# Side-chain changes in a minibinder against a Streptomyces ArsR family regulator

The binder covered a largely helical surface of an ArsR family transcriptional regulator from Streptomyces, where nonpolar side chains lay among polar and charged ones. It was a 75-residue minibinder of three helices joined by loops.

Target sequence: MPDQPPAASHRAAPVHTHPEDVPVLTALSAVADPVRIRLLRELAGSPVWTRSCGSFDVPVGKAALSHHFSVLRAAGLVEQRDEGPRRVNRLRREEFDASFPGLLDLVLRD

Starting binder sequence: GKEEREEEQRIRLKAAKWAVKNYPDHMDTVEEALEFLNAPGNIDRGEEYQRKMKKWSKIDAKRVKKQRAKRGLKQ

Co-folded model of the target and the binder:
């Protein structure tokens, strides 16, 4: 029987902000970072719900990565859900583009 | 490194240009938009920062209400 590490009772679900409720400066600040752009490009190139937080090739430690994802959730760019021990990600492209037309396409282009 | 800072500035410039184009009531020039974007990690969080964020929040509340009306969403 495989060992499972004991959880600290349970994990709270990730907190998200809907893009309609995101201040414009929050959205701009969220996309104006090279690490977050790299994360977003990888998500845009992958099917939704297929990338766990540990799968990204970025030059940052776990704490910085967790912060980056919290910024992306607060900006309405990323939705997370827990699948057992994994937390998987979806780029909220349609919702974000409806609130900030053209922004994501512009910043993700080369 | 320096290459990372240059890439960061290019991304910020793109975001700033988008902001002036799409929110001309908030930002008159790309330079003004860059001042807001270049400061988020260094913004003094005292009273002046809170006043600026409150002003932006009021402007964004009006935008959000207009966007919801445009899409037929009820409050």
């Amino acid at each position: 029987m495989p060992d499972q590490p004991p959880a600290a009772s349970h994990r709270a679900a990730p907190v998200h902000t809907h893009p309609e409720d995101v201040p414009v400066l929050t959205a701009l600040s969220a996309v104006a970072d090279p690490v977050r752009i790299r994360l977003l490009r990888e998500l845009a190139g992958s099917p939704v719900w297929t990338r766990s937080c540990g799968s990204f090739d970025v030059p940052v430690g776990k704490a910085a990565l967790s912060h980056h994802f919290s910024v992306l959730r607060a900006a309405g760019l990323v939705e997370q859900r827990d699948e057992g021990p994994r937390r998987v990600n979806r780029l909220r492209r349609e919702e974000f583009d409806a609130s900030f037309p053209g922004l994501l396409d512009l910043v993700l282009r080369d | 490194g320096k290459e990372e800072r240059e890439e960061e500035q290019r991304i910020r410039l793109k975001a700033a240009k988008w902001a002036v184009k799409n929110y001309p009531d908030h930002m008159d020039t790309v330079e003004e938009a860059l001042e807001f974007l270049n400061a988020p990690g260094n913004i003094d969080r005292g009273e002046e920062y809170q006043r600026k964020m409150k002003k932006w929040s009021k402007i964004d509340a009006k935008r959000v209400k207009k966007q919801r009306a445009k899409r037929g969403l009820k409050q």

All structures and outcomes were computed, and none was measured experimentally. Each design was made from, and compared with, the best sequence at that point, called the template. Target residues are identified as such, and all others belong to the binder.

## Ala19Trp and Pro40Thr

Here Ala19Trp with Pro40Thr sharply lowered predicted binding, and the starting template was retained. Ala19 in helix 1 had rested against target Leu28, whereas Pro40 in helix 2 had no stable contact. The variant could not be placed reliably on the target. An indole may have been too large for the space around Ala19, but neither change was tested alone.

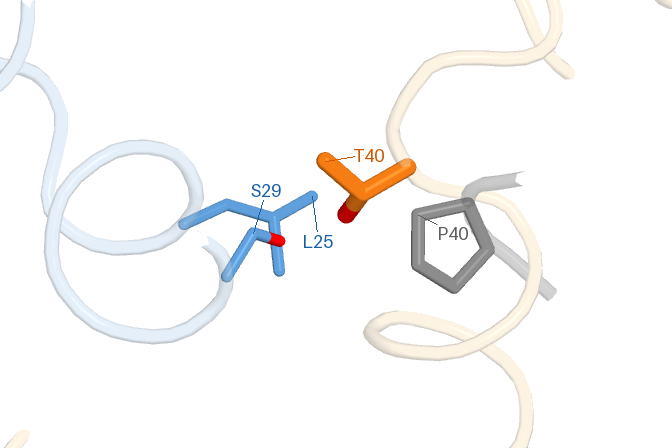
Pro40Thr overlaid on the template pose near target Leu25 and Ser29, with the old side chain gray, the new one orange and target residues blue. Each close-up shows one of several predicted models, with close polar atoms joined by dashes; the text counts only contacts that most of the models share.

## Asp60Thr

Asp60Thr greatly helped modelled binding and gave the new template. In helix 3, Asp60 had contacted target Pro23 and Val24, hydrogen bonding to the latter's backbone. Thr60 instead met target Leu25, and the binder shifted. Ile11 exchanged target Ala32 and Pro34 for target Val107, while Arg12 gained a hydrogen bond to the backbone of target Ala32. An uncharged side chain probably suited this nonpolar patch better than a carboxylate.

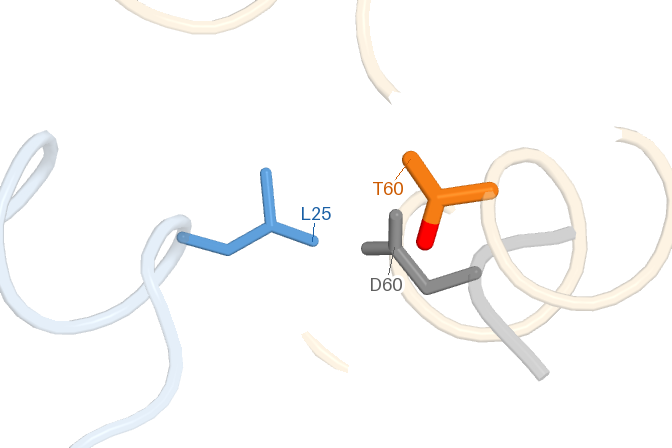
Asp60Thr beside target Leu25, with the previous binder overlaid on the new pose.

## Trp18Ser and Asn42Tyr

Trp18Ser with Asn42Tyr seemed to hurt predicted binding severely and was discarded. Trp18 in helix 1 had contacted target Val24, Leu28, Phe100, Leu103 and Leu106 and hydrogen bonded to the backbone of target Pro101. Serine reached only target Leu106. In the loop after helix 2, tyrosine lost the hydrogen bonds that Asn42 had made to target Ser29, Ala32 and Arg36. Either loss could have accounted for the decline.

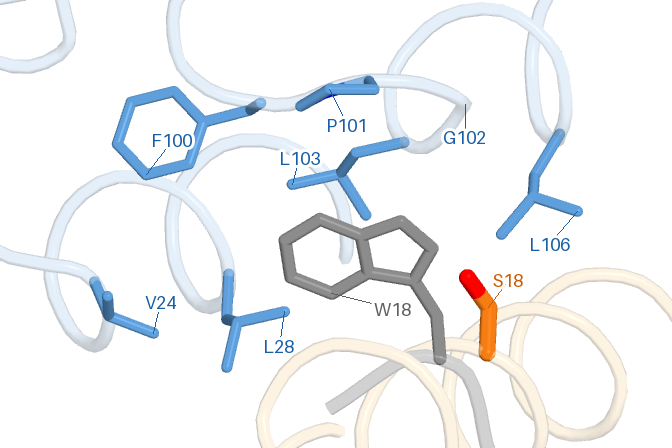
Trp18Ser among target Val24, Leu28, Phe100, Pro101, Leu103 and Leu106.

## Asn42Leu

For the Asn42Leu variant, the interface was predicted to bind far worse, and the template stood. Leucine made no persistent contact, and Arg12 no longer packed against target Ala32. Because leucine resembles asparagine in size but lacks its amide, polar interactions probably helped to seat this loop.

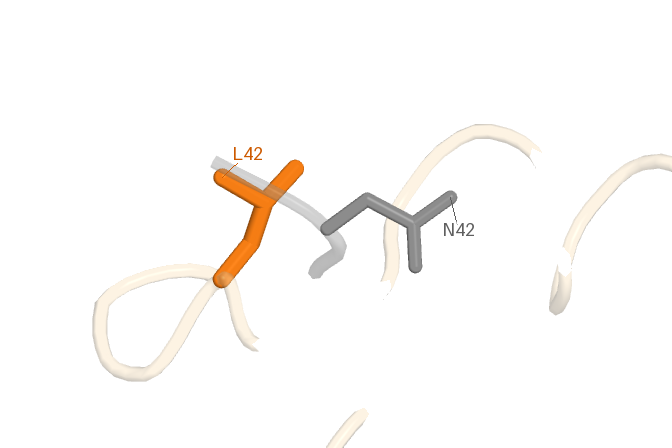
Asn42Leu, with the previous binder overlaid on the new pose and no target residue near enough to draw.

## Trp18Ile and His26Asn

Here Trp18Ile with His26Asn greatly lowered computed binding and was rejected. The loop residue His26 had lain against target Val24, which Trp18 also touched. No dependable pose was obtained. Isoleucine, although nonpolar, has neither the reach nor the hydrogen bond donor of an indole, which may have mattered, but His26Asn could also have contributed.

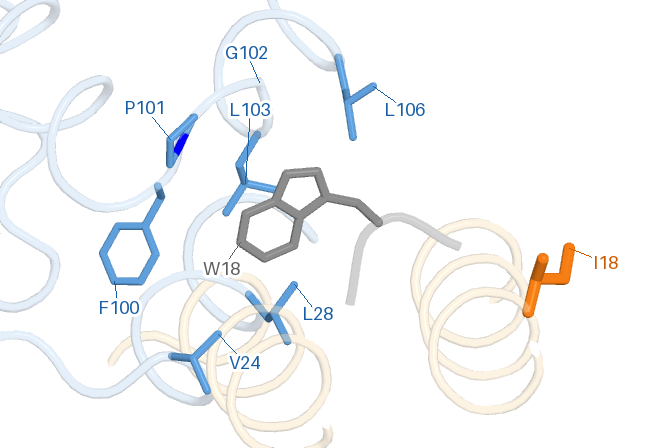
Trp18Ile overlaid on the template pose among target Val24, Leu28, Phe100, Pro101, Leu103 and Leu106.

## Phe36Tyr

Phe36Tyr hurt predicted binding badly and was not kept. Phe36 in helix 2 had spanned target Leu25 and Leu28, and tyrosine retained only the first. The binder shifted, returning Ile11 to its starting contacts and breaking both the Glu7 salt bridge to target Arg41 and the Arg12 hydrogen bond. The added hydroxyl was probably hard to accommodate beside the leucines.

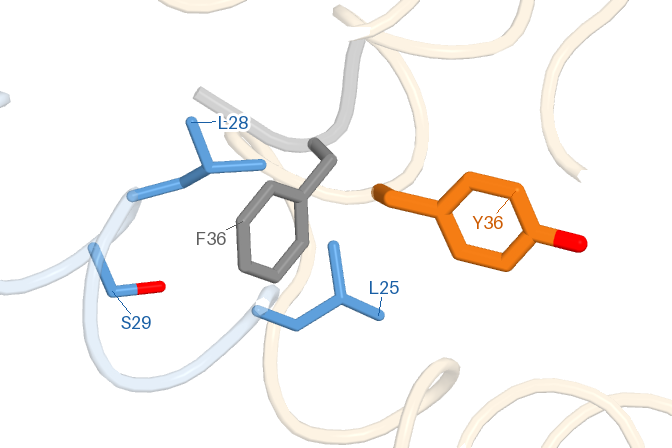
Phe36Tyr beside target Leu25, Leu28 and Ser29.

## Asn42Gly and Tyr49Gln

Asn42Gly with Tyr49Gln appeared to weaken modelled binding greatly, leaving the template unchanged. Glycine lost the hydrogen bonds of Asn42, and glutamine lost the marginal contact that Tyr49 in helix 3 had made with target Thr26 and Ser29. The Glu7 salt bridge and Arg12 hydrogen bond also disappeared. This agreed with a preference for Asn42, although the two effects were not separated.

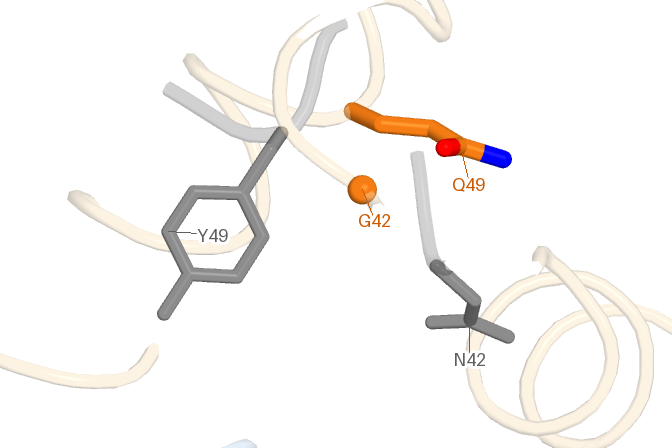
Asn42Gly and Tyr49Gln, with the previous binder overlaid on the new pose and no target residue within drawing range.

## Glu8Val and Ala15Ile

For the variant with Glu8Val and Ala15Ile, both in helix 1, predicted binding was about the same, and the template was kept. Valine contacted target Pro34 as glutamate had. Ala15 had only grazed the surface, whereas isoleucine reached target Val31, Ala32 and Leu103. That gain may have been offset by lost packing of Arg12 against target Ala32 and of Trp18 against target Val24.

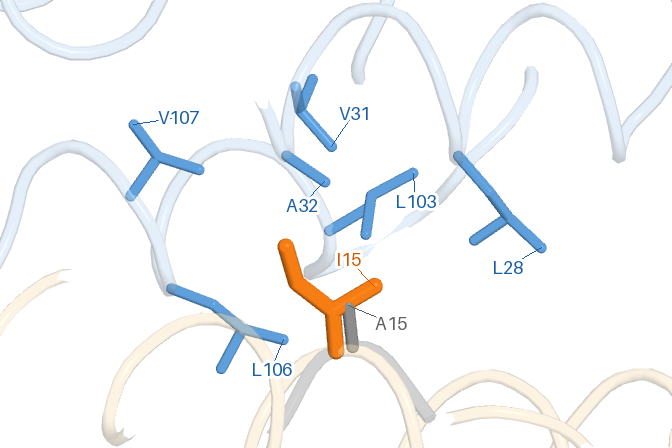
Ala15Ile among target Leu28, Val31, Ala32, Leu103, Leu106 and Val107.

## Phe36Arg

Here Phe36Arg lowered predicted binding steeply and was discarded. Like tyrosine, arginine kept contact with target Leu25 but lost target Leu28, and the binder shifted at the expense of the same Glu7 and Arg12 interactions. Together, the two replacements suggested that this site preferred a wholly nonpolar side chain.

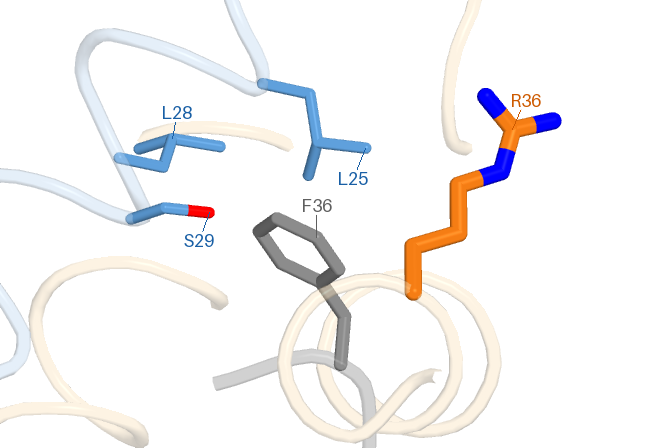
Phe36Arg beside target Leu25, Leu28 and Ser29.

## Asn42Leu and Arg45Lys

Asn42Leu with Arg45Lys hurt computed binding and was not adopted. Leu42 only brushed target Asp33 and Arg36, and lysine lost the contact of the loop residue Arg45 with target Val71. Tyr49, however, gained a hydrogen bond to target Ser29 and packing against target His67, perhaps explaining why the decline was milder than with Asn42Leu alone.

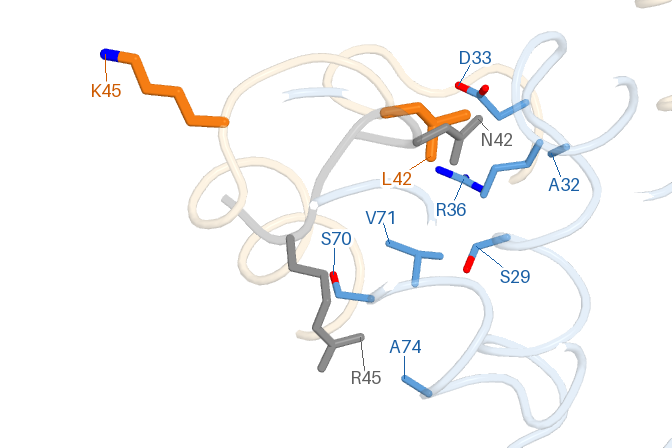
Asn42Leu and Arg45Lys with target Ser29, Ala32, Asp33, Arg36, Ser70, Val71 and Ala74.

## Leu37Glu

Leu37Glu seemed highly damaging to predicted binding and was rejected. Leu37 in helix 2 had sat against target Leu28, whereas glutamate met target Ser29 in a shifted pose, and Arg12 lost its hold on target Ala32. The cost of burying a carboxylate against leucine was a likely cause.

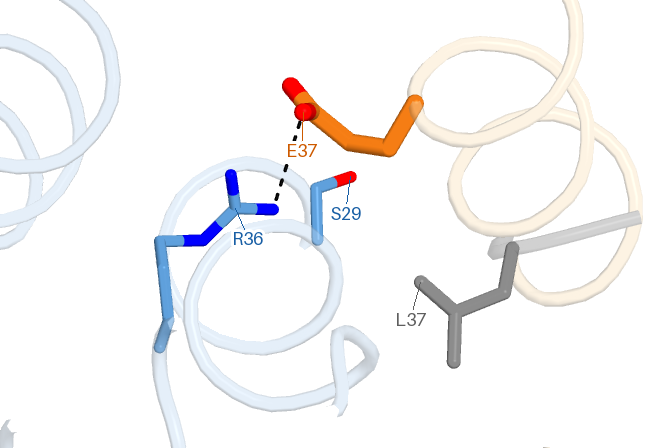
Leu37Glu near target Ser29 and Arg36, with the previous binder overlaid on the new pose.

## Tyr23Gln and Leu37Trp

For the variant with Tyr23Gln and Leu37Trp, modelled binding was far worse, and the template stood. The loop residue Tyr23 had contacted target Val24 and Phe100, and Leu37 had contacted target Leu28. The new pose was too uncertain to interpret. Loss of the tyrosine ring, crowding by tryptophan, or both may have been responsible.

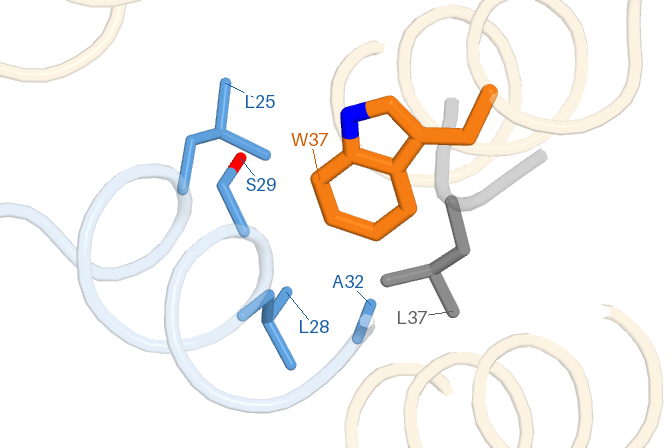
Leu37Trp with target Leu25, Leu28, Ser29 and Ala32.

## Arg45Asp and Gly46Glu

Here Arg45Asp with Gly46Glu raised predicted binding, and both entered the template. Asp45 gave up the contact with target Val71 and only grazed target His67. At the start of helix 3, where glycine had made no stable contact, Glu46 packed against and hydrogen bonded to that histidine. Asp44 also reached target Ala64, although Asn42 lost its hydrogen bonds to target Ser29 and Arg36. Pairing a carboxylate with the imidazole plausibly helped, but neither change was isolated.

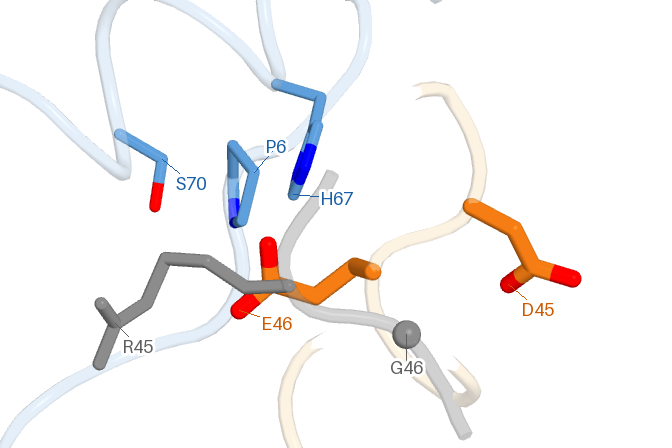
Arg45Asp and Gly46Glu near target Pro6, His67 and Ser70, with the previous binder overlaid on the new pose.

## Ala15Ile and Pro40Leu

Ala15Ile with Pro40Leu helped modelled binding, and both were carried forward. Isoleucine replaced the glancing contacts of alanine with packing against target Val31, Ala32, Leu103 and Val107. Leu40, unlike proline, contacted target Ser29. Leu37 gained target Ala32 and Asn42 engaged target Asp33 and Pro34, while Lys14 lost its hydrogen bonds to the target backbone. Fuller packing probably explained the gain, but it could not be assigned to Ala15Ile alone, which had brought no benefit alongside Glu8Val on an earlier template.

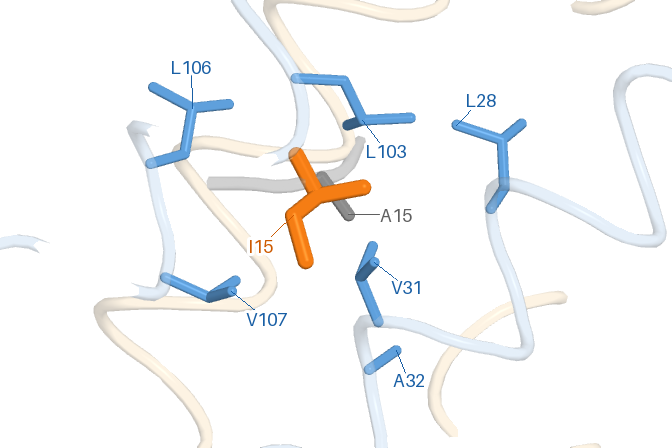
Ala15Ile surrounded by target Leu28, Val31, Ala32, Leu103, Leu106 and Val107.

## Glu8Val and Gln75Asn

Glu8Val with Gln75Asn seemed not to matter for predicted binding and was not kept. Valine preserved the contact with target Pro34, and the C-terminal residue had no stable partner in either form. Glu4 gained a salt bridge to target Arg38, possibly balancing the withdrawal of Ile11 and Ile15 from target Val107.

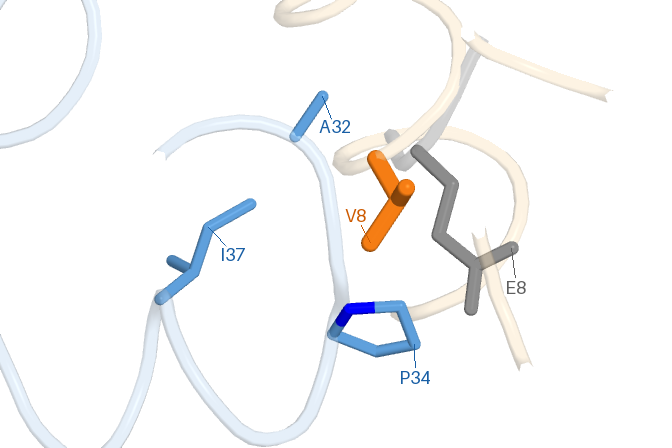
Glu8Val beside target Ala32, Pro34 and Ile37.

## Met27Phe and Thr60Ile

For the variant with Met27Phe and Thr60Ile, computed binding was essentially no different, so the template remained. The loop residue Met27 had skimmed target Leu25 and Leu28, and phenylalanine packed against both, but Tyr23 lost target Phe100. Isoleucine met target Leu25 as threonine had, suggesting that position 60 did not require a hydroxyl.

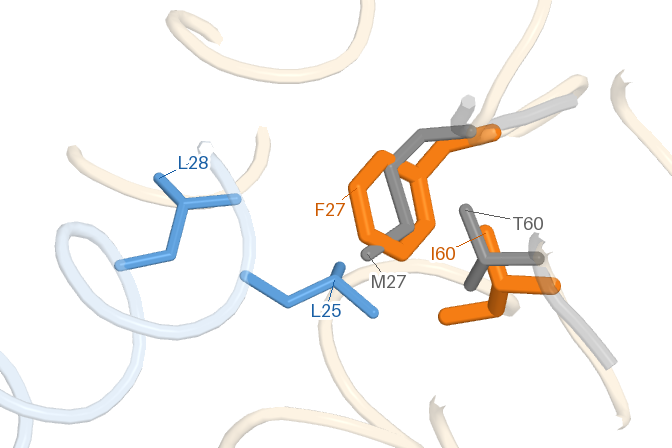
Met27Phe and Thr60Ile beside target Leu25 and Leu28.

## Asp44Asn and Met53Glu

Here Asp44Asn with Met53Glu kept predicted binding roughly steady and was not adopted. Asn44 reproduced the loop's contact with target Ala64 and hydrogen bond to target His68, so the charge appeared dispensable. In helix 3, Glu53 traded methionine's packing against target Leu25 for a hydrogen bond to target Thr26, perhaps an even exchange.

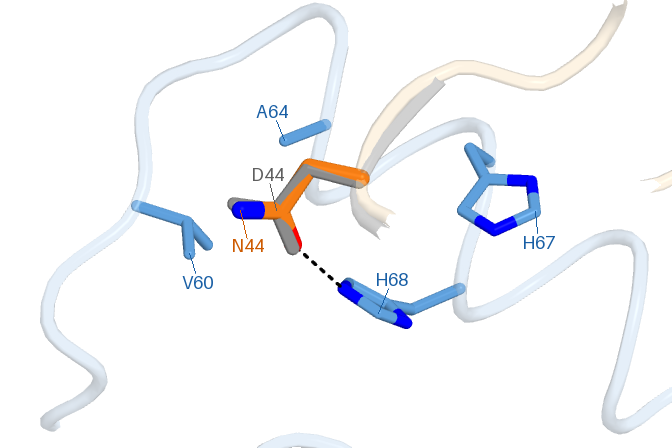
Asp44Asn with target Val60, Ala64, His67 and His68.

## Glu8Met and Gly41Lys

Glu8Met with Gly41Lys did not appreciably alter modelled binding, and the template stood. Methionine extended the contact with target Pro34 to target Ala32, Asp33 and Ile37. In the loop, lysine lost glycine's faint contact with target Ala32 and Asp33. Ile11 and Ile15 also left target Val107, so packing seemed to have been redistributed without net benefit.

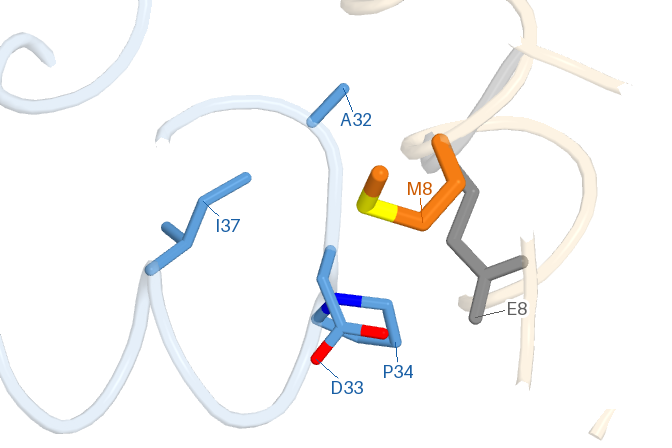
Glu8Met beside target Ala32, Asp33, Pro34 and Ile37.

## Final design and target preferences

The best design combined Ala15Ile, Pro40Leu, Arg45Asp, Gly46Glu and Asp60Thr. It was predicted to bind far better than the starting sequence, and its interface was modelled with confidence.

Final binder sequence: GKEEREEEQRIRLKIAKWAVKNYPDHMDTVEEALEFLNALGNIDDEEEYQRKMKKWSKITAKRVKKQRAKRGLKQ

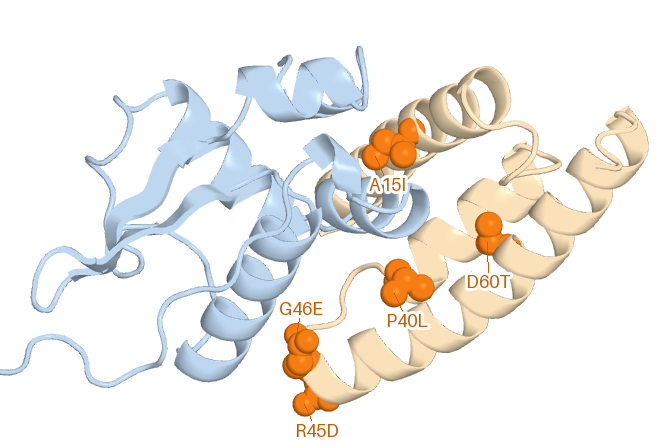
The whole final complex, with the target pale blue, the binder pale orange and side chains that differ from the start as orange spheres.

The predictions favored a closely fitted nonpolar center. Trp18 spanned target Leu28, Phe100, Leu103 and Leu106, Ile15 extended that packing toward target Val31 and Val107, and Phe36 and Leu37 covered target Leu25 and Leu28, respectively. Ala19, Tyr23, His26 and Leu40 lined the same region, though each was varied only in a pair. Position 60 favored an uncharged residue, such as threonine, against target Leu25.

Beside this center, the predictions favored hydrogen bonding residues: asparagine at 42, aspartate or asparagine at 44 facing target His68, and Glu46, introduced with Asp45, facing target His67. Positions 8, 27, 41, 53 and 75 tolerated the paired changes tried, and extra contacts did not always improve predicted binding. The predictions argued against polar or charged groups at 36 and 37, aspartate at 60 and replacement of Asn42. On the evidence of paired changes, they also disfavored shrinking Trp18 and placing tryptophan at 19 or 37.